# Fitting a nanobody to the helices of LA_4332

The target is the nucleoid-associated protein LA_4332 from Leptospiraceae: MFDKIKNFSEILSNMGSFREKMEEVKKRIASIRVVGDAGAGMVTVTASGEGQITNVFINKQLFDADDNKMLEDLVMAATNDALKKAKEATAYEFQSASGGLDFSEISKMFGGKFG

The starting binder is a 122-residue nanobody: QVQLQESGGGSVQAGGSLTLSCAASGYTFGLLITGWFRQAPGKENEGVAAISAGGSSTTYADSVKGRFTISRDNAKDTVYLRMNSLKPEDTAIYYCASLYYNIWSDKPIIYWGQGTQVTVSS

Predicted structure:
């Protein structure tokens, strides 16, 4: 089954326009910043389109509450919210990269027969 | 890291309909294109249909245009192939495959499902 997958890397290396398009997508994704939030802004988490957490803000009032479990839960919720938003923003950029490919190009990438 | 699970295959009579599902699980960031492929006994793999990550672009093999429809539900990470007006020549094992592209390493990976049998009898 998998031995019928054509040389995917070879196909991509021969498609200069696809490589240029992917470099553009990479630049756009690298500039994405999204903010996840929990507890009505008591915890906010910033994530990049690369999936990296770049900032965590925790309101001082959560430290005054002296409730580690609540703090941990809010950080987790804000982080998951940030990651979800980053996934959504990244998916949009991938849509632009794949929207110009026709079936013959896509089928070659998967090693399929052209009709 | 990414698993694809096909479902919805089976046996139908000519003229019938089936809908195949391809559910993606695992780390699905970076999935760019998902497609359906089929292999009939003694024949090479044939591309059937493909859909972009956002769902805005679709393509079809000439042999299935007008009869098959590919769609996706992004909330479920699931791609569907609705097959109408089925013919005996549509009999094959149907595979979903998804292109994962790690733009940071420039390494493409193709994930394949295990396949689901579709049999169309006269």
């Amino acid at each position: 089954m998998f031995d019928k997958i054509k040389n995917f890397s070879e196909i991509l290396s021969n498609m200069g326009s696809f490589r240029e398009k992917m470099e553009e997508v990479k630049k756009r994704i690298a500039s994405i910043r999204v903010v996840g939030d929990a507890g009505a802004g008591m915890v906010t988490v910033t994530a990049s389109g690369e999936g990296q957490i770049t900032n965590v803000f925790i309101n001082k009032q959560l430290f005054d509450a002296d409730d580690n479990k609540m703090l941990e839960d809010l950080v987790m919720a804000a982080t998951n919210d940030a990651l979800k938003k980053a996934k959504e923003a990244t998916a949009y950029e991938f849509q632009s990269a794949s929207g110009g490919l026709d079936f013959s190009e896509i089928s070659k990438m998967f090693g399929g027969k052209f009709g | 890291q990414v698993q694809l699970q096909e479902s919805g295959g089976g046996s139908v009579q000519a003229g019938g309909s089936l809908t195949l599902s391809c559910a993606a699980s695992g780390y699905t960031f970076g999935l760019l294109i998902t497609g359906w492929f089929r292999q009939a006994p003694g024949k090479e793999n044939e591309g059937v249909a493909a859909i972009s990550a956002g769902g805005s672009s679709t393509t079809y093999a000439d042999s299935v245009k007008g009869r098959f429809t590919i769609s996706r539900d992004n909330a479920k990470d699931t791609v569907y192939l609705r097959m109408n007006s089925l013919k005996p020549e549509d009999t094959a094992i149907y595979y979903c495959a998804s292109l994962y592209y790690n733009i940071w390493s420039d390494k493409p990976i193709i994930y394949w499902g295990q396949g689901t049998q579709v049999t169309v009898s006269s």

Residues are numbered sequentially along each chain, not by an antibody scheme. Every structure here is a model, and every verdict on binding is a prediction computed from the modeled interface.

The site is largely helical and hydrophobic. The nanobody's CDR3 loop lies against the target's Phe8, Leu12, Met22 and Lys26, while CDR1 reaches Phe18, Lys87, Phe94 and Phe110, and CDR2 meets Phe103. Each design is made from the running best, initially the starting sequence, and compared with it.

## Design 1: I33D

The binder's Ile33, in CDR1, rests against the target's Ile106 and Phe110. I33D is predicted to weaken binding.

The variant has no reliable pose, so its contacts are unknown. A carboxylate among these nonpolar side chains would probably lose water without gaining a partner. Ile33 stays.

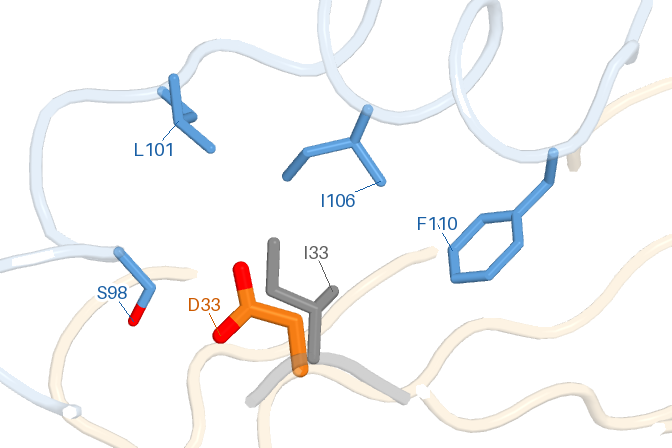
I33D laid onto the earlier pose near the target's Ile106 and Phe110, with the old side chain gray, the new one orange and target residues blue. Here and below, any dashes link polar atoms that lie close in one sampled model; the text goes by what most predictions agree on, which may be fewer bonds.

## Design 2: L32E/S56K/Y101A

Leu32 in CDR1 touches the target's Phe18, Phe94 and Ser98, and Tyr101 in CDR3 leans on its Met22. Ser56 in CDR2 has no consistent partner. In the prediction, the binder bearing L32E/S56K/Y101A underperforms the running best.

No dependable complex emerges. Burying a charge at 32 and removing the ring at 101 could both be costly, but the three effects cannot be separated.

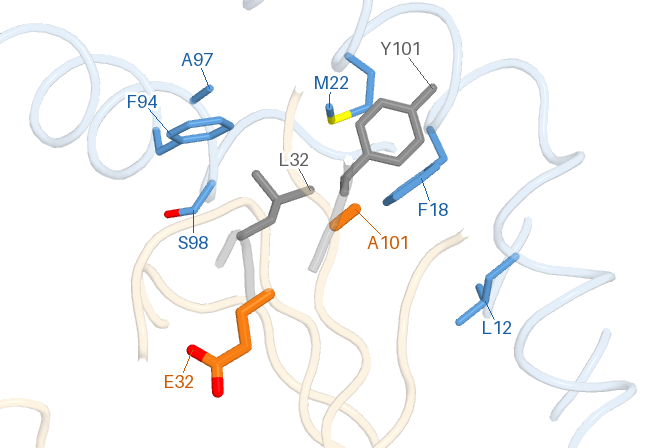
Y101A and L32E beside the target's Phe18, Met22 and Phe94.

## Design 3: S52W

Ser52 in CDR2 only grazes the target's Ser98. If the binder takes on S52W, its predicted engagement is roughly preserved.

The indole packs against the target's Ser98 and Leu101, and the pose shifts. Framework residues Asn45 and Tyr95 pick up the target's Phe2, while the binder's Trp112 loses Ile5. These gains and losses may cancel, and the mutation is not kept.

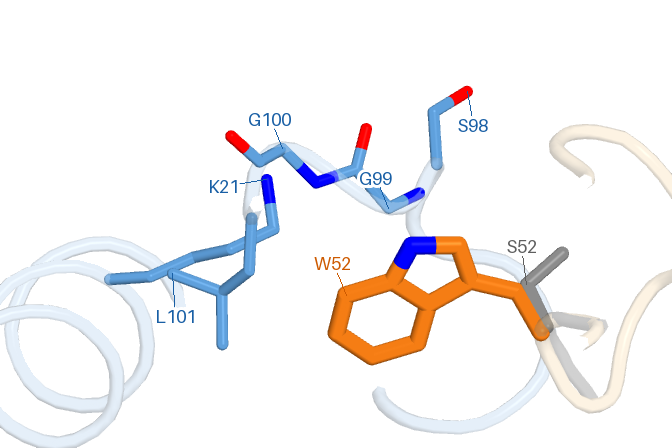
S52W near the target's Ser98 and Leu101, with the old binder laid onto the new pose.

## Design 4: Y101F

This mutation removes just the hydroxyl from the binder's Tyr101, which contacts the target's Met22. Y101F weakens predicted binding.

The model no longer places the nanobody with confidence. The hydroxyl seems to matter, although the original contact with methionine does not explain why.

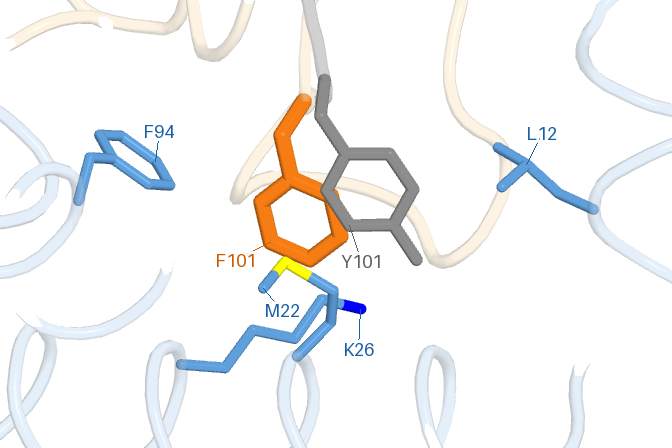
Y101F with the target's Leu12, Met22, Lys26 and Phe94.

## Design 5: Y101Q

Here the same tyrosine, next to the target's Met22, becomes a flexible polar amide. The binder bearing Y101Q is expected to underperform the running best.

Again the pose is uncertain. Neither a plain ring nor a polar group substitutes, suggesting that this position needs the tyrosine's combination of both. Tyr101 stays.

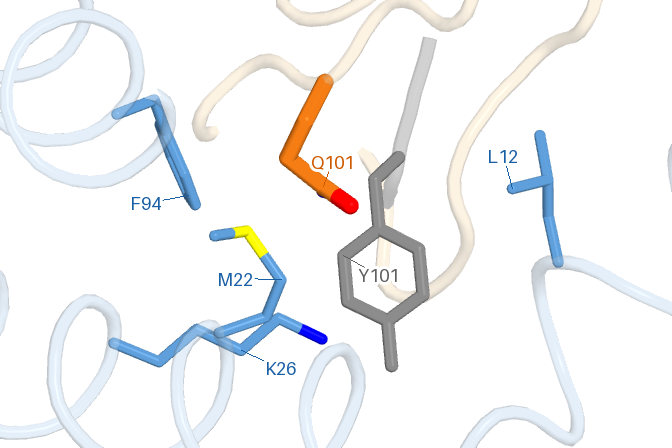
Y101Q among the target's Leu12, Met22, Lys26 and Phe94.

## Design 6: F29R/W104Y/D106Q

Phe29 in CDR1 lies against the target's Lys87. In CDR3, Trp104 touches the target's Lys26 and Glu50, and Asp106 forms a salt bridge with its Arg19. With F29R/W104Y/D106Q, engagement is predicted to be enhanced.

Arg29 still packs against Lys87, Tyr104 keeps only Lys26, and Gln106 trades the salt bridge for a hydrogen bond to the target's Glu23. More polar side chains at 29 and 104 may suit these charged margins, though no single mutation can be credited. All three enter the running best.

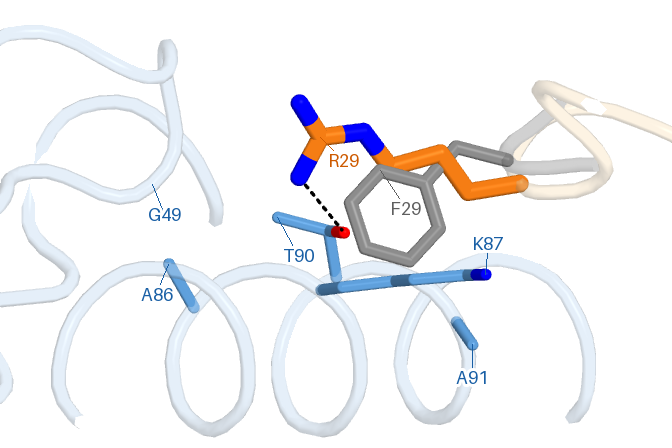
F29R near the target's Lys87, Thr90 and Ala91, with the old binder laid onto the new pose.

## Design 7: A53F/S57T/Y104F

In CDR2, Ala53 touches the target's Gln95 and makes a backbone hydrogen bond to its Ser98, while Ser57 brushes its Gly99 and Phe103. The binder's Tyr104 rests on Lys26. A53F/S57T/Y104F sharply weakens modeled binding.

There is no trustworthy pose to inspect. A phenyl ring may not fit where Ala53 approaches the helix so closely, but the other mutations could contribute.

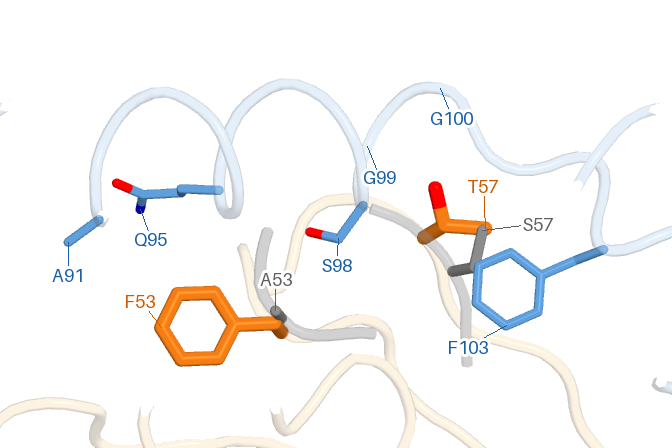
A53F and S57T beside the target's Gln95, Ser98, Gly99 and Phe103.

## Design 8: G30S/L32D/I110V

In the running best, Leu32 sits among the target's Phe18, Met22 and Leu101. Gly30 in CDR1 skims the target's Phe94, and Ile110 in CDR3 meets its Phe110. The binder bearing G30S/L32D/I110V falls far below the running best in the prediction.

It finds no convincing placement. Aspartate in a greasy pocket is the likeliest culprit, though this design alone cannot establish that.

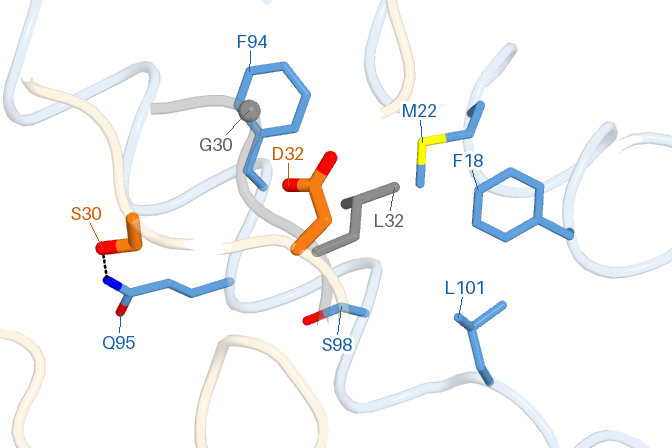
L32D and G30S near the target's Phe18, Met22, Phe94 and Leu101.

## Design 9: L32D

Now Leu32 changes alone, in its pocket of target residues Phe18, Met22 and Leu101. If the binder takes on L32D, its engagement will likely be severely impaired.

A well-defined pose is again missing. This mutation is enough to produce a drop like that of design 8, presumably because it replaces hydrophobic packing with an unpaired charge.

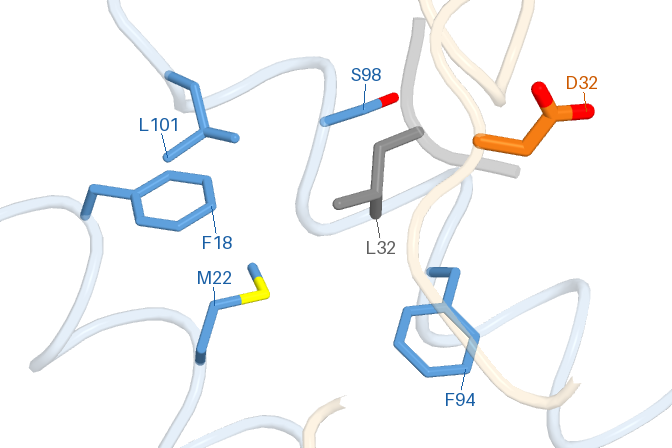
L32D facing the target's Phe18, Met22 and Leu101.

## Design 10: L32I

The same leucine, against the target's Phe18, Met22 and Leu101, becomes its isomer. L32I has essentially no effect on predicted binding.

Ile32 contacts the target's Met22 and Phe94, and the binder's Arg29 ends up near the like charge of Lys87. Nonpolar character appears to matter more at 32 than exact branching. With nothing gained, leucine stays.

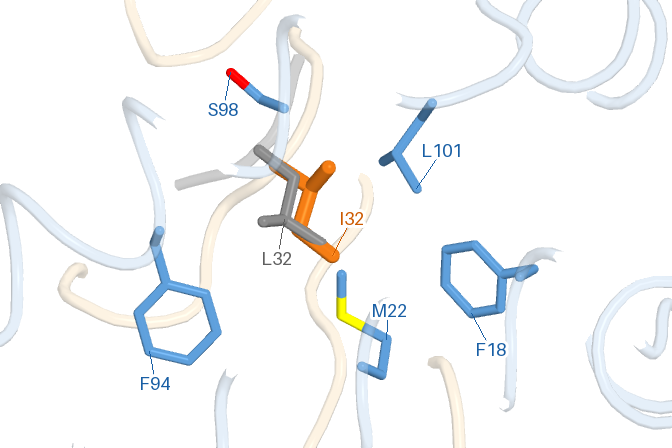
L32I with the target's Phe18, Met22, Phe94 and Leu101.

## Design 11: G35Y/S56T/T58E/Y104Q

Gly35 in CDR1 has no stable contact. In CDR2, Ser56 and Thr58 lightly touch the target's Gly99 and Phe103, respectively, and in CDR3, Tyr104 lies on its Lys26. The binder bearing G35Y/S56T/T58E/Y104Q is predicted to outperform the running best by a wide margin.

Tyr35 nestles against the target's Phe103, Ser107, Phe110 and Phe114 and hydrogen bonds to the Phe103 backbone. Thr56 and Glu58 remain marginal, and Gln104 has no regular partner. The framework gains contacts with both ends of the target: Tyr95 with Met1, Phe37 with Gly112, and Gly47 with Lys113 through a backbone hydrogen bond. The binder's Ile33, Ala97 and Gln106 lose Ile106, Phe110 and Glu23, respectively.

Filling an aromatic hollow with tyrosine is the most plausible explanation, although that change is not isolated. All four mutations carry forward.

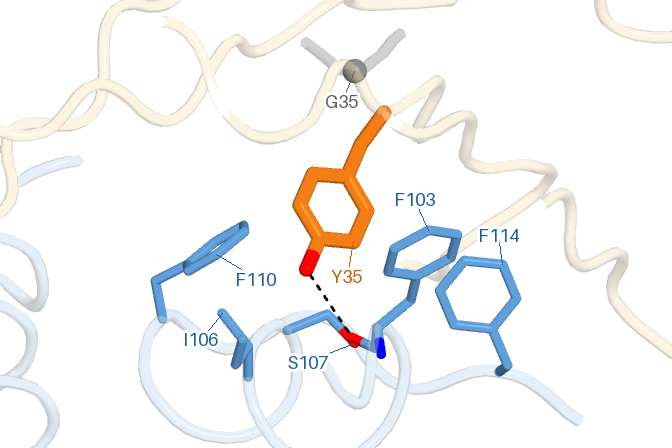
G35Y among the target's Phe103, Ser107, Phe110 and Phe114.

## Design 12: G30V/A53L/P108A

Pro108 in CDR3 fits against the target's Phe8, Ser9, Leu12 and Phe18, with a backbone hydrogen bond to Ser9. The binder's Ala53 meets Gln95 and Ser98, and its Gly30 grazes Phe94. With G30V/A53L/P108A, engagement is expected to be greatly impaired.

The model cannot settle on a pose. Losing proline could loosen CDR3, while larger residues at 30 and 53 could crowd the target helix.

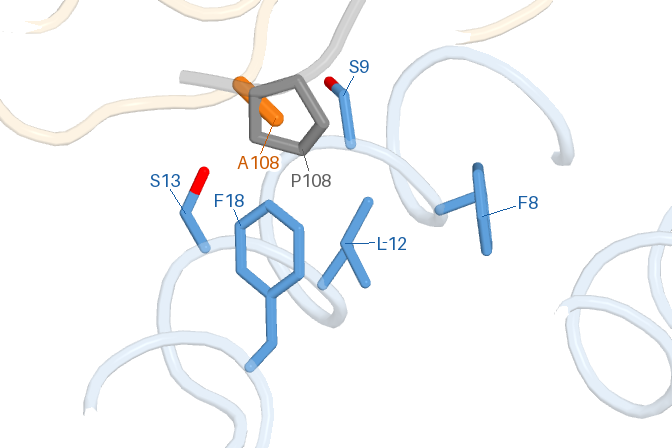
P108A beside the target's Phe8, Ser9, Leu12 and Phe18.

## Design 13: I33Y/E58P/P108L

The binder's Ile33 now contacts the target's Leu101 and Phe103, and Glu58 just reaches the latter. Pro108 occupies the target patch around Ser9 and Leu12. I33Y/E58P/P108L is computed to weaken binding substantially.

Once more, the placement is unreliable. Leucine may lack the rigidity needed at 108, but a bulky Tyr33 or a proline disrupting the strand at 58 could equally be responsible.

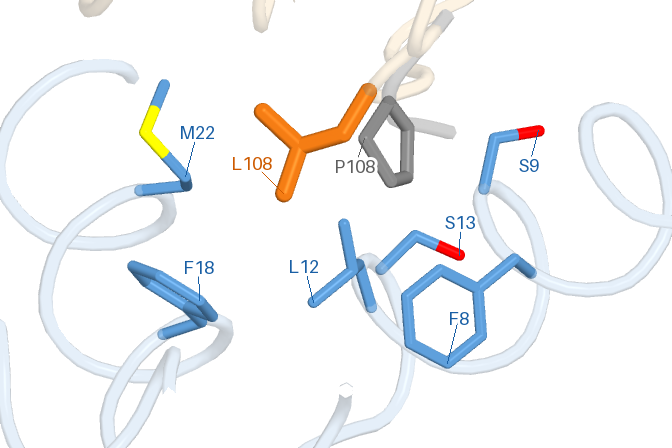
P108L near the target's Phe8, Ser9, Leu12 and Phe18.

## Design 14: G30I/Y35W/E58N

The binder's Tyr35 sits among the target's Phe103, Ser107, Phe110 and Phe114, bonded to the Phe103 backbone. Gly30 and Glu58 skim the target's Phe94 and Phe103, respectively. The binder bearing G30I/Y35W/E58N is predicted to trail the running best badly.

Trp35 packs against the target's Ile106, Phe110 and Phe114 and hydrogen bonds to Ser107 instead. Ile30 rests on Phe94, and Asn58 stays peripheral. The binder's Tyr27 gains Lys87 and its Trp112 gains Ile5, but Pro108 loses Phe18, and the framework releases the target's Gly112 and Lys113. The larger indole may displace that tail, although Ile30 could also disturb the fit.

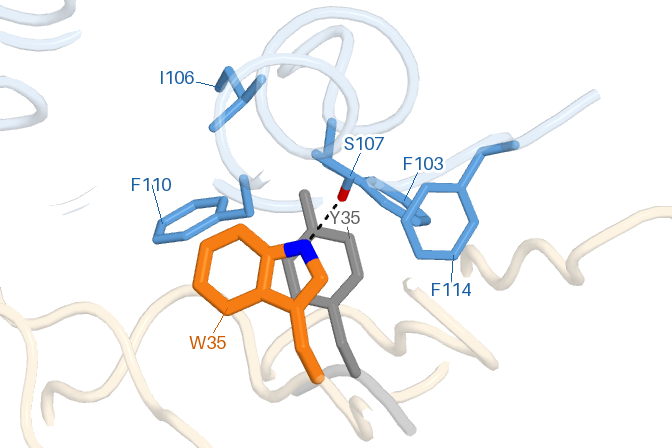
Y35W with the target's Phe103, Ile106, Ser107, Phe110 and Phe114.

## Design 15: R29D/G30S/Y35G/A53G

On the binder, Arg29 touches Lys87, Gly30 brushes Phe94, Tyr35 fills the aromatic hollow, and Ala53 meets Gln95 and Ser98. If it takes on R29D/G30S/Y35G/A53G, modeled engagement is heavily impaired.

Gly35 makes no lasting contact, and Gly53 only grazes Ser98. Ser30 packs against Phe94, while Asp29 drifts toward the target's Thr90, Ala91 and Phe94 without pairing with Lys87. Among other rearrangements, the binder's Ala50 loses Phe103, and the Gly112 and Lys113 contacts vanish again. This fits the idea that Tyr35 organizes the target's tail, without proving it.

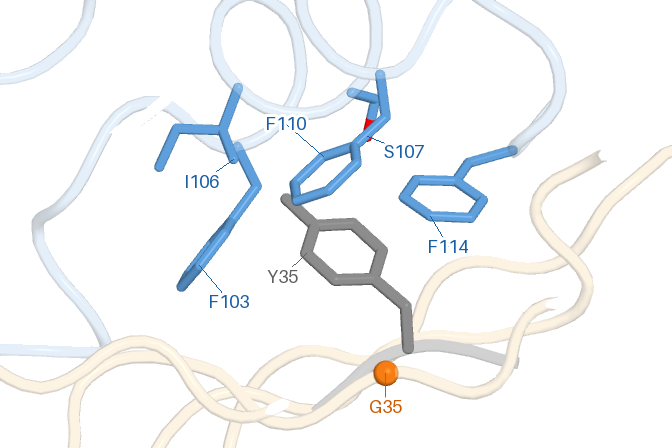
Y35G beside the target's Phe103, Ser107, Phe110 and Phe114.

## Design 16: I51R

Ile51 in CDR2 makes only glancing contact with the target's Phe103. I51R improves predicted binding.

Arg51 is just as peripheral, so its own contacts do not explain the gain. Elsewhere, the target's Lys87 acquires a hydrogen bond from the binder's Thr28 and a salt bridge with framework Asp77, suggesting an indirect adjustment of the loops. The mutation is kept.

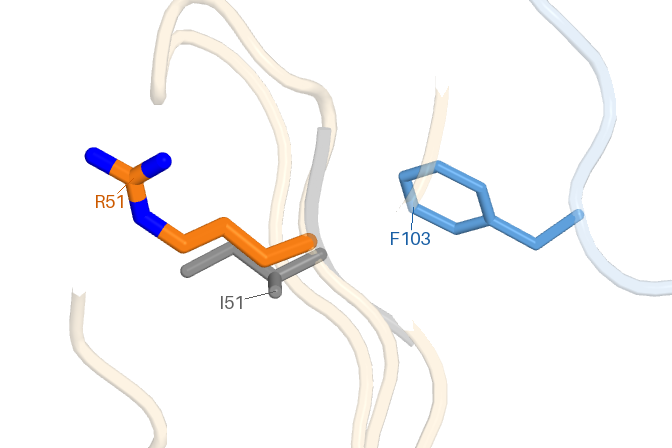
I51R next to the target's Phe103.

## What this target wants

Design 16 is the overall best, with a confidently modeled interface and far better predicted binding than the start. It carries F29R/G35Y/I51R/S56T/T58E/W104Q/D106Q: QVQLQESGGGSVQAGGSLTLSCAASGYTRGLLITYWFRQAPGKENEGVAARSAGGTSETYADSVKGRFTISRDNAKDTVYLRMNSLKPEDTAIYYCASLYYNIQSQKPIIYWGQGTQVTVSS

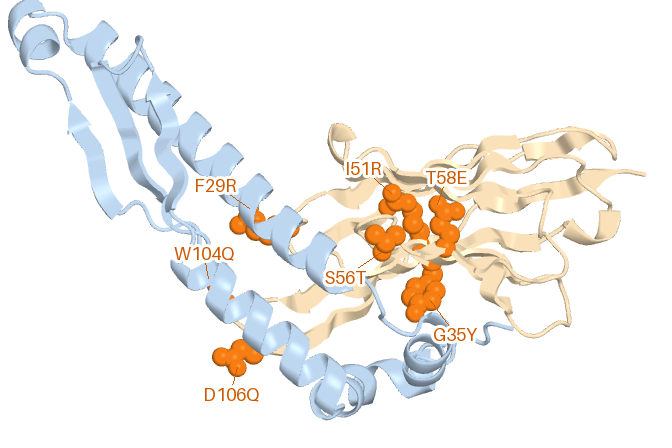
The final complex, with the target pale blue, the binder pale orange and side chains that differ from the start as orange spheres.

The predictions favor a hydrophobic core anchored by two binder tyrosines. Tyr35 fills the hollow between the target's Phe103, Phe110 and Phe114 and bonds to its backbone. Tyr101 lies against the target's Phe18, Met22 and Phe94, and neither phenylalanine nor glutamine replaces it. Beside them, leucine or isoleucine suits binder position 32, and isoleucine suits 33. A small Ala53 and a rigid Pro108 also look worth keeping, though both were changed only alongside other residues.

Polar residues are favored around the rim. In the final model, the binder's Thr28 and Asp77 engage the target's Lys87, its Gln106 bonds to Lys26, and its Glu44 and Gly47 hold Lys113. Arginine at 51 helps, apparently indirectly.

The predictions argue most clearly against aspartate at binder positions 32 and 33 and against giving up Tyr101. More tentatively, they disfavor replacing Gly30, adding bulk at 53, or exchanging Tyr35 for tryptophan or glycine.